# Editing an antibody against a Bacteroidota HPt domain

A lone tyrosine stood out in the largely helical binding site on the target, an HPt domain-containing protein from Bacteroidota. The binder was an antibody Fv. Every structure and outcome below reflects a computational model's view of the interface, not a measurement.

Target: MDELANNNNTPVPDISYLKEMVGDDKETIKEIILLFLEQAPLRMKALKESVQSDDHTKLKTISHSLITELTTVGILSVINDLKRINTASKDMDDLTETVDKIIKAINDGMQGLKTLI

Starting design: VH: DVQLQESGPSLVKPSQTLSLTCSVTGDVNKDDIWSWIRKFPGNRLEYMGYVKSKDRTYYNPSLKSRISITRDTSKNQYYLDLNSVTTEDTATYYCANQARLYWGQGTLVTVSA VL: DIVLTQSPATLSVTPGNSVSLSCRASQSVGIFLHWYQQKSHESPRLLIKFATRLASGIPSRFSGSGSGTDFTLSINSVETEDFGMYFCQQFYKGIQTFGGGTKLEIK

Computed backbone of the complex, before any changes:
Amino acid sequence: MDELANNNNTPVPDISYLKEMVGDDKETIKEIILLFLEQAPLRMKALKESVQSDDHTKLKTISHSLITELTTVGILSVINDLKRINTASKDMDDLTETVDKIIKAINDGMQGLKTLI
Amino acid sequence: DVQLQESGPSLVKPSQTLSLTCSVTGDVNKDDIWSWIRKFPGNRLEYMGYVKSKDRTYYNPSLKSRISITRDTSKNQYYLDLNSVTTEDTATYYCANQARLYWGQGTLVTVSA
Amino acid sequence: DIVLTQSPATLSVTPGNSVSLSCRASQSVGIFLHWYQQKSHESPRLLIKFATRLASGIPSRFSGSGSGTDFTLSINSVETEDFGMYFCQQFYKGIQTFGGGTKLEIK
Repeated sequence: MDELANNNNTPVPDISYLKEMVGDDKETIKEIILLFLEQAPLRMKALKESVQSDDHTKLKTISHSLITELTTVGILSVINDLKRINTASKDMDDLTETVDKIIKAINDGMQGLKTLI
Repeated sequence: DVQLQESGPSLVKPSQTLSLTCSVTGDVNKDDIWSWIRKFPGNRLEYMGYVKSKDRTYYNPSLKSRISITRDTSKNQYYLDLNSVTTEDTATYYCANQARLYWGQGTLVTVSA
Repeated sequence: DIVLTQSPATLSVTPGNSVSLSCRASQSVGIFLHWYQQKSHESPRLLIKFATRLASGIPSRFSGSGSGTDFTLSINSVETEDFGMYFCQQFYKGIQTFGGGTKLEIK
């Protein structure tokens, strides 16, 4: 019951950081959001594949990029999870679960961002 | 499109204030962010700061005690004041529209005794 | 400050050949990296915005790639009007910074 209500009202990410950088120029904001929406599926796929192949070099690289990209568009709930992967993925007992959480947060954020364009 | 034109003195003495004007024509949006950048001899570029709506500003920390960027939107003019200049402030000064990435022609300012 | 390191400092090329110019950031800038061309006595001309987007009026022989810390500007089949300076600029966090430039010159 509560899950259905939450699922229908995915919060729109807070793009205040983006507006600070480019002002209220709607076309530039839209351009940046569209670029993120284009790139995010590739990041999520690479992240899953890196867990499956136990490739901690790729996990470090992908998590580093995602921290910046998610901060830009205001998907902030999993930034600390990404920092853990970036610095210590070899030591994580919960690596797969954490990656699944990150992917869900990115997908939810993408739906919210689509309403801004 | 917009067009930006810098104007002001080409020679300033040390310890004086360098004052430049950016005049903007064309499709001007008062809510845009207007910035100043300078290029030193040797081609090094330095971002100086901006002014935007409600006269909000952001300044390069290396310049913060000496710089003031202001505007007069009724004239579509944007101003740079740089206090207490030294010969190290010799550069070509550009104004720019930050979001749309348009630059002015630039104006060379020499600081010399 | 985020330091942008461009390499090589000078790149000599025969017209018709292709080149790649590198810009490396000291920390991630995401997609907030722009490429400019500056010819002698001219203002900077925007080529690529947000790492990969070709700016209006720029020929399709120019392209940009990369994100995060490693960025490349590519020019397919260099033409004589392409010679000049090329700069990268980051616009992600704190004070904006510029690379030191790559001079593209005729071989």

Binder residues carry H: (heavy chain) or L: (light chain), target residues have no prefix, and numbering is sequential along each chain. Each trial edited the incumbent, the best design so far, and edits were carried forward only where stated.

## 1. H:A99->P and L:Y92->F

H:A99 rested against D25, while L:Y92 lay against Y17 and T68, its backbone hydrogen-bonded to Y17. The variant's predicted affinity sank far below the incumbent's. No reliable binding arrangement emerged, so contacts could not assign blame to either edit.

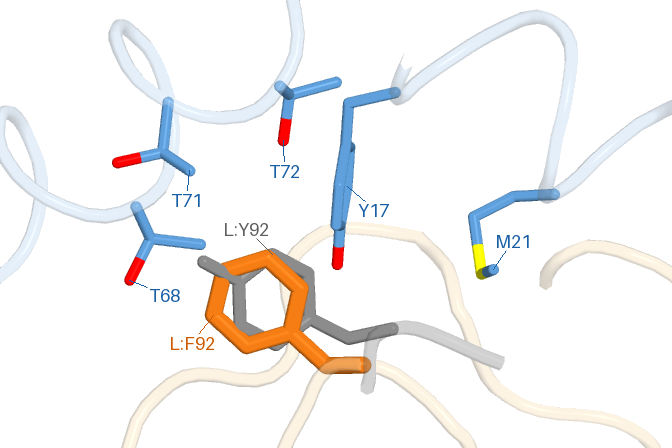
L:Y92->F near Y17 and T68, with the old side chain gray, the new one orange and target residues blue. Here and below, any dashes link polar atoms that lie close in one sampled model; the description keeps to bonds found in a majority of the models.

## 2. L:Y92->I and L:K93->F

In CDR-L3, L:Y92 contacted Y17 and T68, and L:K93 grazed Y17. Computationally, the edited binder bound less favorably than the incumbent. L:I92 kept only T68, L:F93 brushed it, and L:S28 lost its hydrogen bond there. Branched isoleucine may have lacked the ring's reach, though neither edit was isolated.

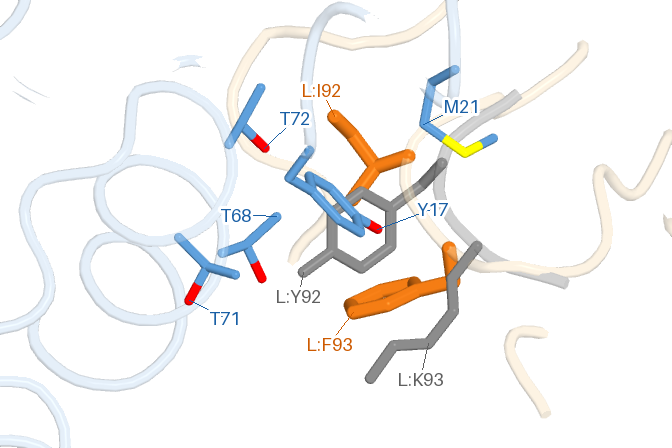
L:Y92->I and L:K93->F near Y17, M21 and T68.

## 3. H:R100->N and L:F91->I

H:R100 skimmed D25, and L:F91 leaned on M21. Against the incumbent, the pair likely lost on binding. The model found no dependable pose. Removing a positive charge near aspartate or a ring beside methionine could each have been costly.

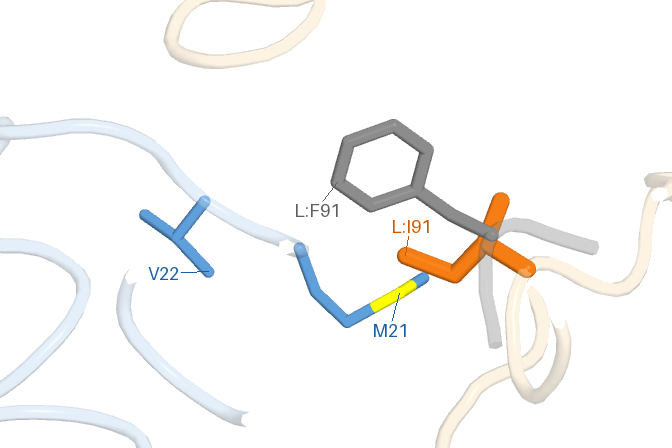
L:F91->I beside M21 and V22.

## 4. H:A99->P

H:A99, in CDR-H3, sat against D25. Proline left the predicted hold on the target looser than the incumbent's. It touched D25 and T28, and H:K52 gained a hydrogen bond to the E20 backbone. However, H:I33 lost G23 and H:Q98 lost its bond to the M21 backbone, suggesting that the rigid ring shifted the heavy-chain fit.

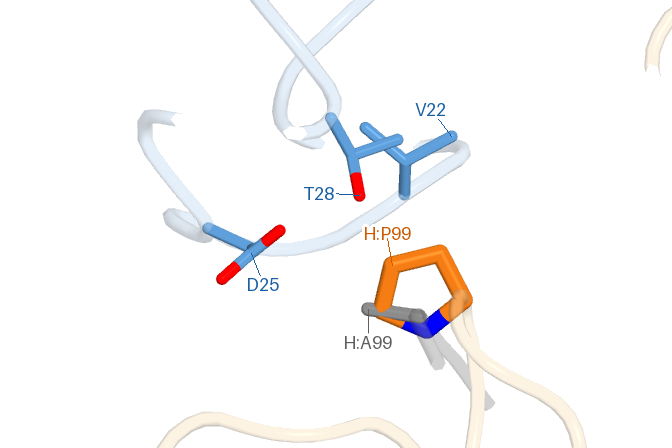
H:A99->P among V22, D25 and T28.

## 5. L:V29->A

L:V29, in CDR-L1, made glancing contact with T68. The alanine variant's predicted affinity stayed about level with the incumbent's. L:A29 grazed T68 too, so valine's extra methyl groups apparently contributed little.

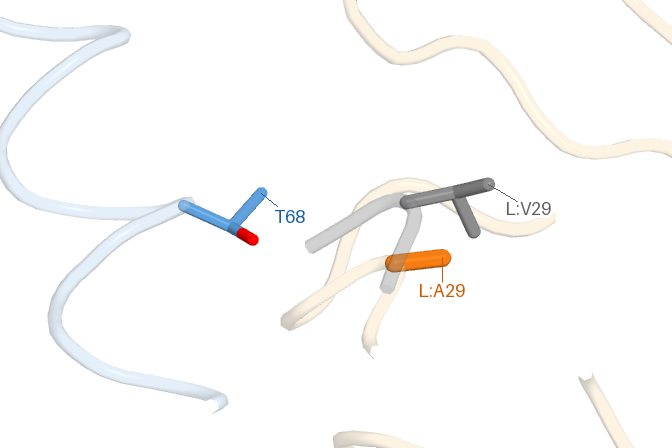
L:V29->A beside T68.

## 6. H:I33->V and L:Y92->K

H:I33 covered V22 and G23, and L:Y92 met Y17 and T68. Computationally, this binder bound far less favorably than the incumbent. Its placement was uncertain. Exchanging an aromatic ring for a flexible, charged chain was a plausible cause, but shortening H:I33 could have contributed.

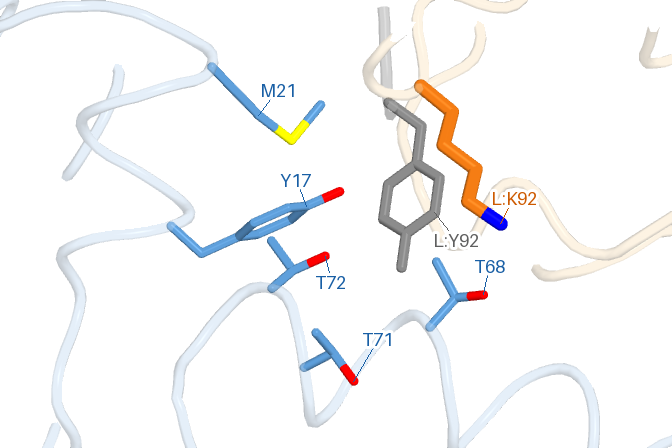
L:Y92->K near Y17, M21 and T68.

## 7. H:I33->T and L:S28->T

H:I33 contacted V22 and G23, while L:S28 touched H64 and hydrogen-bonded to T68. Against the incumbent, the threonines likely lost heavily on binding. Without a trustworthy pose, added polarity at H:33 and crowding at L:28 remained guesses.

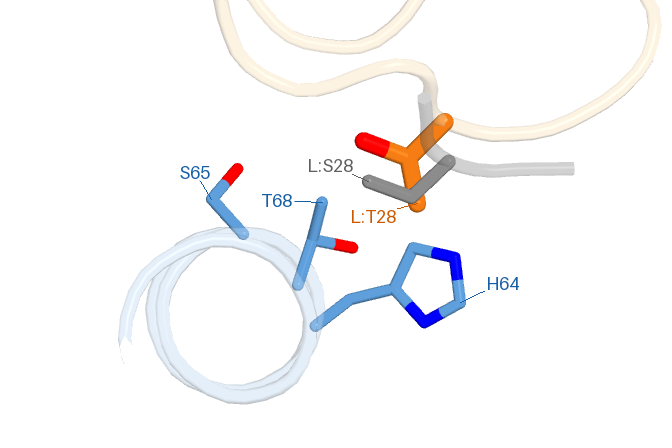
L:S28->T beside H64, S65 and T68.

## 8. L:Y92->W

The tyrosine lay against Y17 and T68. Tryptophan left the modelled hold about as it was in the incumbent. L:W92 kept both neighbors and reached T71 but lost the backbone bond to Y17, while the H:A99 backbone gained one to T28. Another large aromatic ring seemed an adequate substitute.

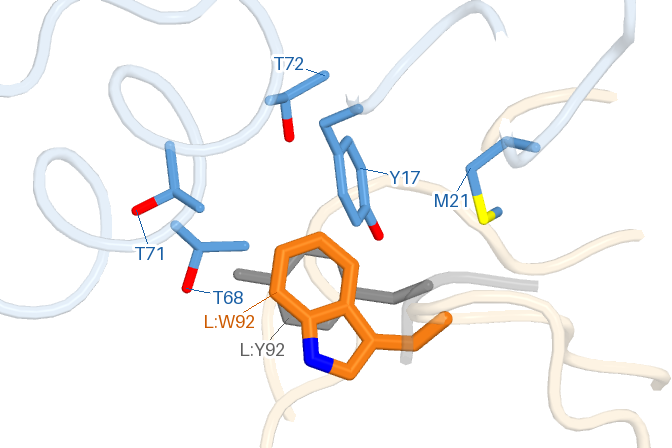
L:Y92->W near Y17, T68 and T71.

## 9. L:F32->Y and L:K93->M

L:F32 nestled against the target's I32 and T72, and L:K93 brushed Y17. The variant's predicted affinity fell below the incumbent's. No firm pose was available to explain this. A hydroxyl may have suited the partly nonpolar surroundings of L:32 poorly, but its effect was not separated from the methionine's.

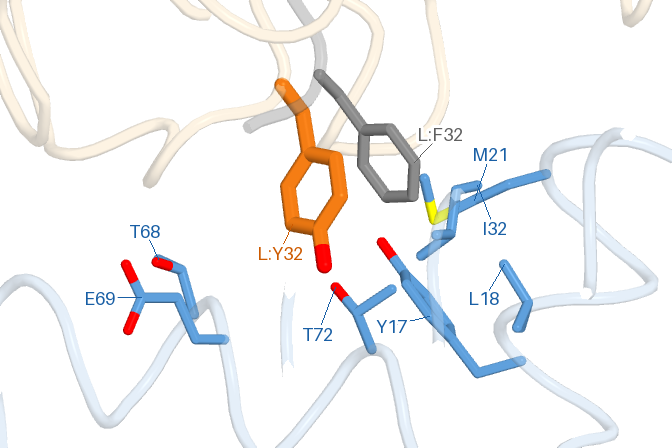
L:F32->Y among the target's M21, I32 and T72.

## 10. H:A99->V and L:I31->P

H:A99 touched D25, and L:I31 rested on the target's L35. Computationally, the binder carrying both edits compared unfavorably with the incumbent. H:V99 only skimmed V22 and G23, and L:P31 met T72 instead of L35. L:F32 gained Y17 and L:F50 gained V22, but H:I33 lost its packing and H:Q98 its bond to M21. The binder had apparently shifted, at the heavy chain's expense.

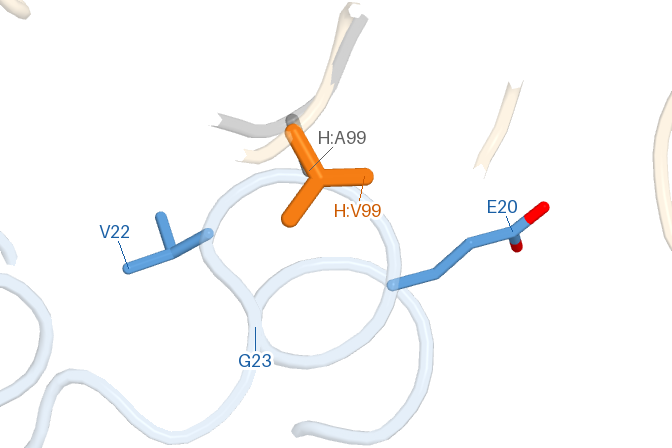
H:A99->V near V22 and G23, with the old binder laid onto the new pose.

## 11. L:R53->K and L:Y92->F

L:R53 contacted L35 and formed a salt bridge with E31, while L:Y92 engaged Y17 and T68. Against the incumbent, the pair likely tied on binding. L:K53 touched only E31, without the bridge. L:F92 kept T68 and the backbone bond to Y17, and the H:A99 backbone bonded to T28. Unless the changes offset each other, both that bridge and the tyrosine hydroxyl looked dispensable.

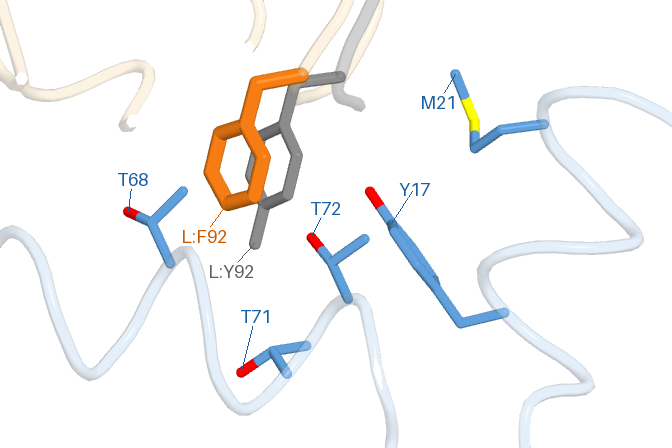
L:Y92->F near Y17, M21 and T68.

## 12. L:S28->N and L:Y92->E

Both original residues contacted T68, with L:S28 also meeting H64 and L:Y92 meeting Y17. The edits left the predicted hold looser than the incumbent's. The complex had no well-defined arrangement. A carboxylate was perhaps a poor replacement for a ring, although the bulkier asparagine could also have interfered.

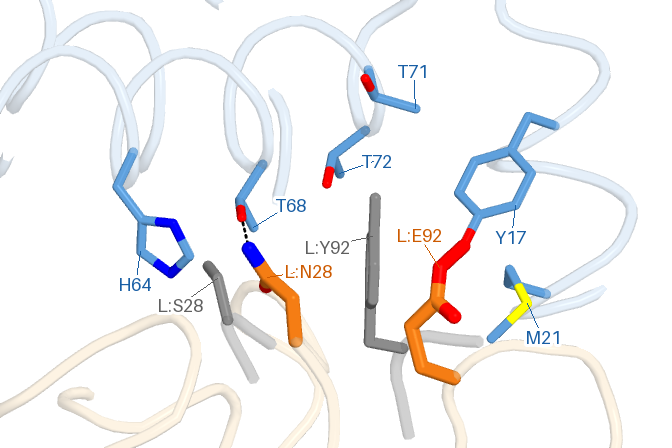
L:Y92->E and L:S28->N near Y17, H64 and T68.

## 13. H:I33->L and L:I31->Y

H:I33, in CDR-H1, covered V22 and G23, and L:I31, in CDR-L1, touched L35. The variant's predicted affinity rose above the incumbent's, and both edits were carried forward. H:L33 kept the same partners, while L:Y31 extended from L35 to Q39 and E69. A ring with a polar tip plausibly suited this mixed surface, though the leucine may have shared the credit.

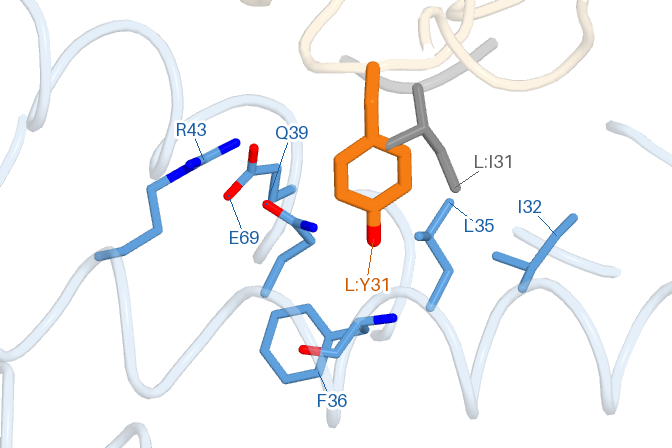
L:I31->Y among L35, Q39 and E69.

## 14. H:K52->R

H:K52, in CDR-H2, formed a salt bridge with E20. Computationally, the arginine variant bound more favorably than the incumbent and replaced it. H:R52 bridged both E20 and D24 and hydrogen-bonded to the K19 backbone. H:N29 gained a bond to D25, the backbones of H:D31 and D24 paired, and H:D32 no longer crowded the like-charged D25. H:Q98 traded its M21 bond for contact with V22, which H:A99 lost. Arginine's broad guanidinium group probably engaged more of this acidic patch than lysine's amine could.

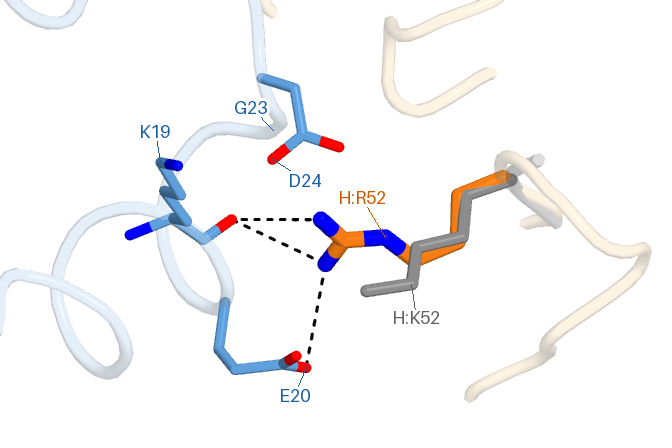
H:K52->R beside K19, E20 and D24.

## 15. H:K30->P and L:T52->I

Neither H:K30 in CDR-H1 nor L:T52 in CDR-L2 touched the target consistently. Against the incumbent, the pair likely won on binding, and both were kept. H:P30 made no lasting contact, L:I52 merely grazed Q39, and a close approach of negative charges between H:D31 and D24 disappeared. Direct contacts explained little, although proline may have steadied its loop.

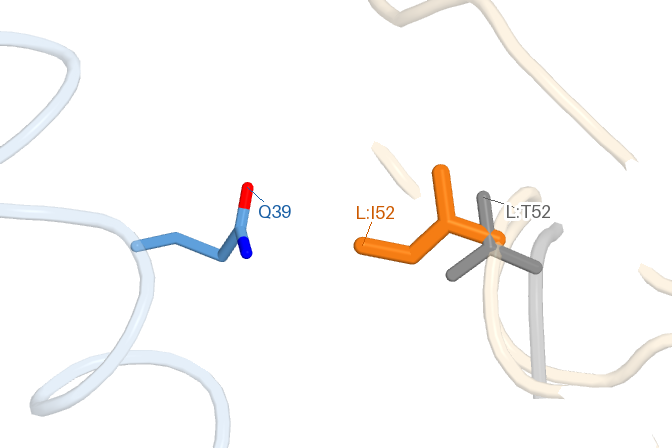
L:T52->I beside Q39.

## 16. L:Y92->L

L:Y92 now lay against M21 as well as Y17 and T68. Leucine left the predicted hold looser than the incumbent's. It lost M21 but kept the rest, including the backbone bond. Despite new hydrogen bonds from H:Q98 and L:Y31, H:R52 and H:D31 lost their bonds to D24, and H:L33 lost G23. The ring's broad face may have helped seat the whole binder.

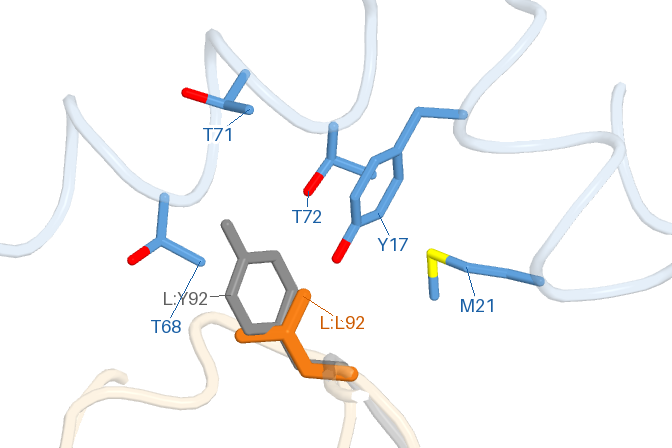
L:Y92->L near Y17, M21 and T68.

## 17. L:Y92->H and L:K93->V

L:Y92 spanned Y17, M21 and T68, while L:K93 skimmed Y17. The variant's predicted affinity dropped below the incumbent's. L:H92 retained only T68, L:V93 had no consistent partner, and the H:D31 charge again approached D24. Histidine was possibly too small and polar, though valine's part was unresolved.

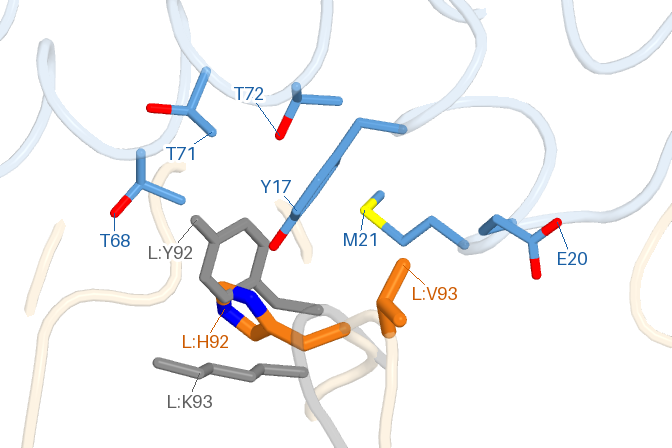
L:Y92->H and L:K93->V near Y17, M21 and T68.

## 18. L:K93->W

L:K93 only brushed Y17. Computationally, the tryptophan variant bound less favorably than the incumbent. L:W93 settled against Y17, but H:D31 lost its backbone bond to D24, H:Q98 lost V22, and H:D32 neared D25. The added bulk seemed to buy local contact while disturbing the heavy chain's fit.

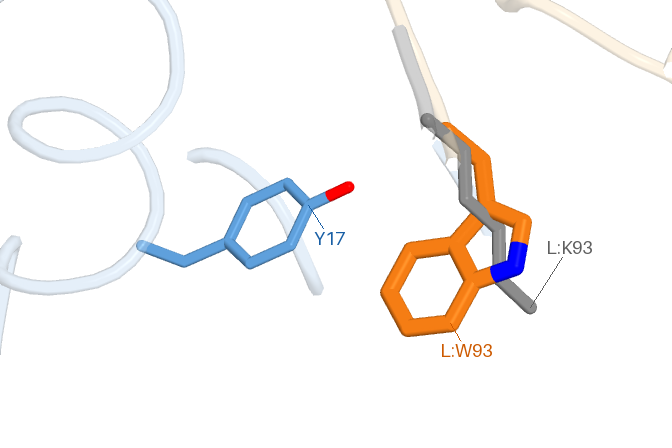
L:K93->W beside Y17.

## The final design and what the predictions favored

The best design came from trial 15 and carried H:K30->P, H:I33->L, H:K52->R, L:I31->Y and L:T52->I. Its interface was modelled with confidence, and its predicted binding was far better than the starting design's.

Final design: VH: DVQLQESGPSLVKPSQTLSLTCSVTGDVNPDDLWSWIRKFPGNRLEYMGYVRSKDRTYYNPSLKSRISITRDTSKNQYYLDLNSVTTEDTATYYCANQARLYWGQGTLVTVSA VL: DIVLTQSPATLSVTPGNSVSLSCRASQSVGYFLHWYQQKSHESPRLLIKFAIRLASGIPSRFSGSGSGTDFTLSINSVETEDFGMYFCQQFYKGIQTFGGGTKLEIK

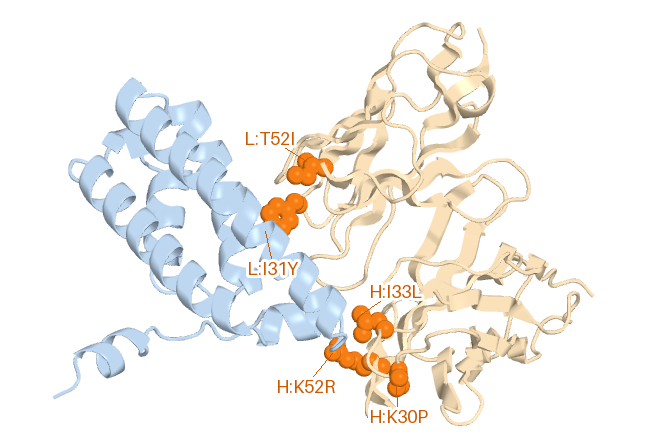
The final complex, with the target pale blue, the binder pale orange and side chains that differ from the start as orange spheres.

Against the target's helices, the predictions favored aromatic light-chain residues: L:Y31 on L35, Q39 and E69, L:F32 and L:F50 around I32, and L:F91 on M21 and V22. At L:92, facing Y17, M21 and T68, they favored a large ring, with tryptophan and probably phenylalanine comparable to tyrosine. Small, polar L:S28 bonded to T68, while L:K49 and L:R53 paired with E31 and E38.

Along the stretch from E20 to D25, they favored arginine at H:52 to span the carboxylates, supported by H:R56, with a hydrophobic side chain at H:33 over V22 and G23 and a small alanine at H:99.

They disfavored proline at H:99, tryptophan at L:93 and leucine at L:92. Charged or other smaller residues at L:92 also fared poorly, though only in paired edits. Overall, the predictions favored keeping the heavy chain seated on the loop around D24, with its own acidic side chains clear of the target's.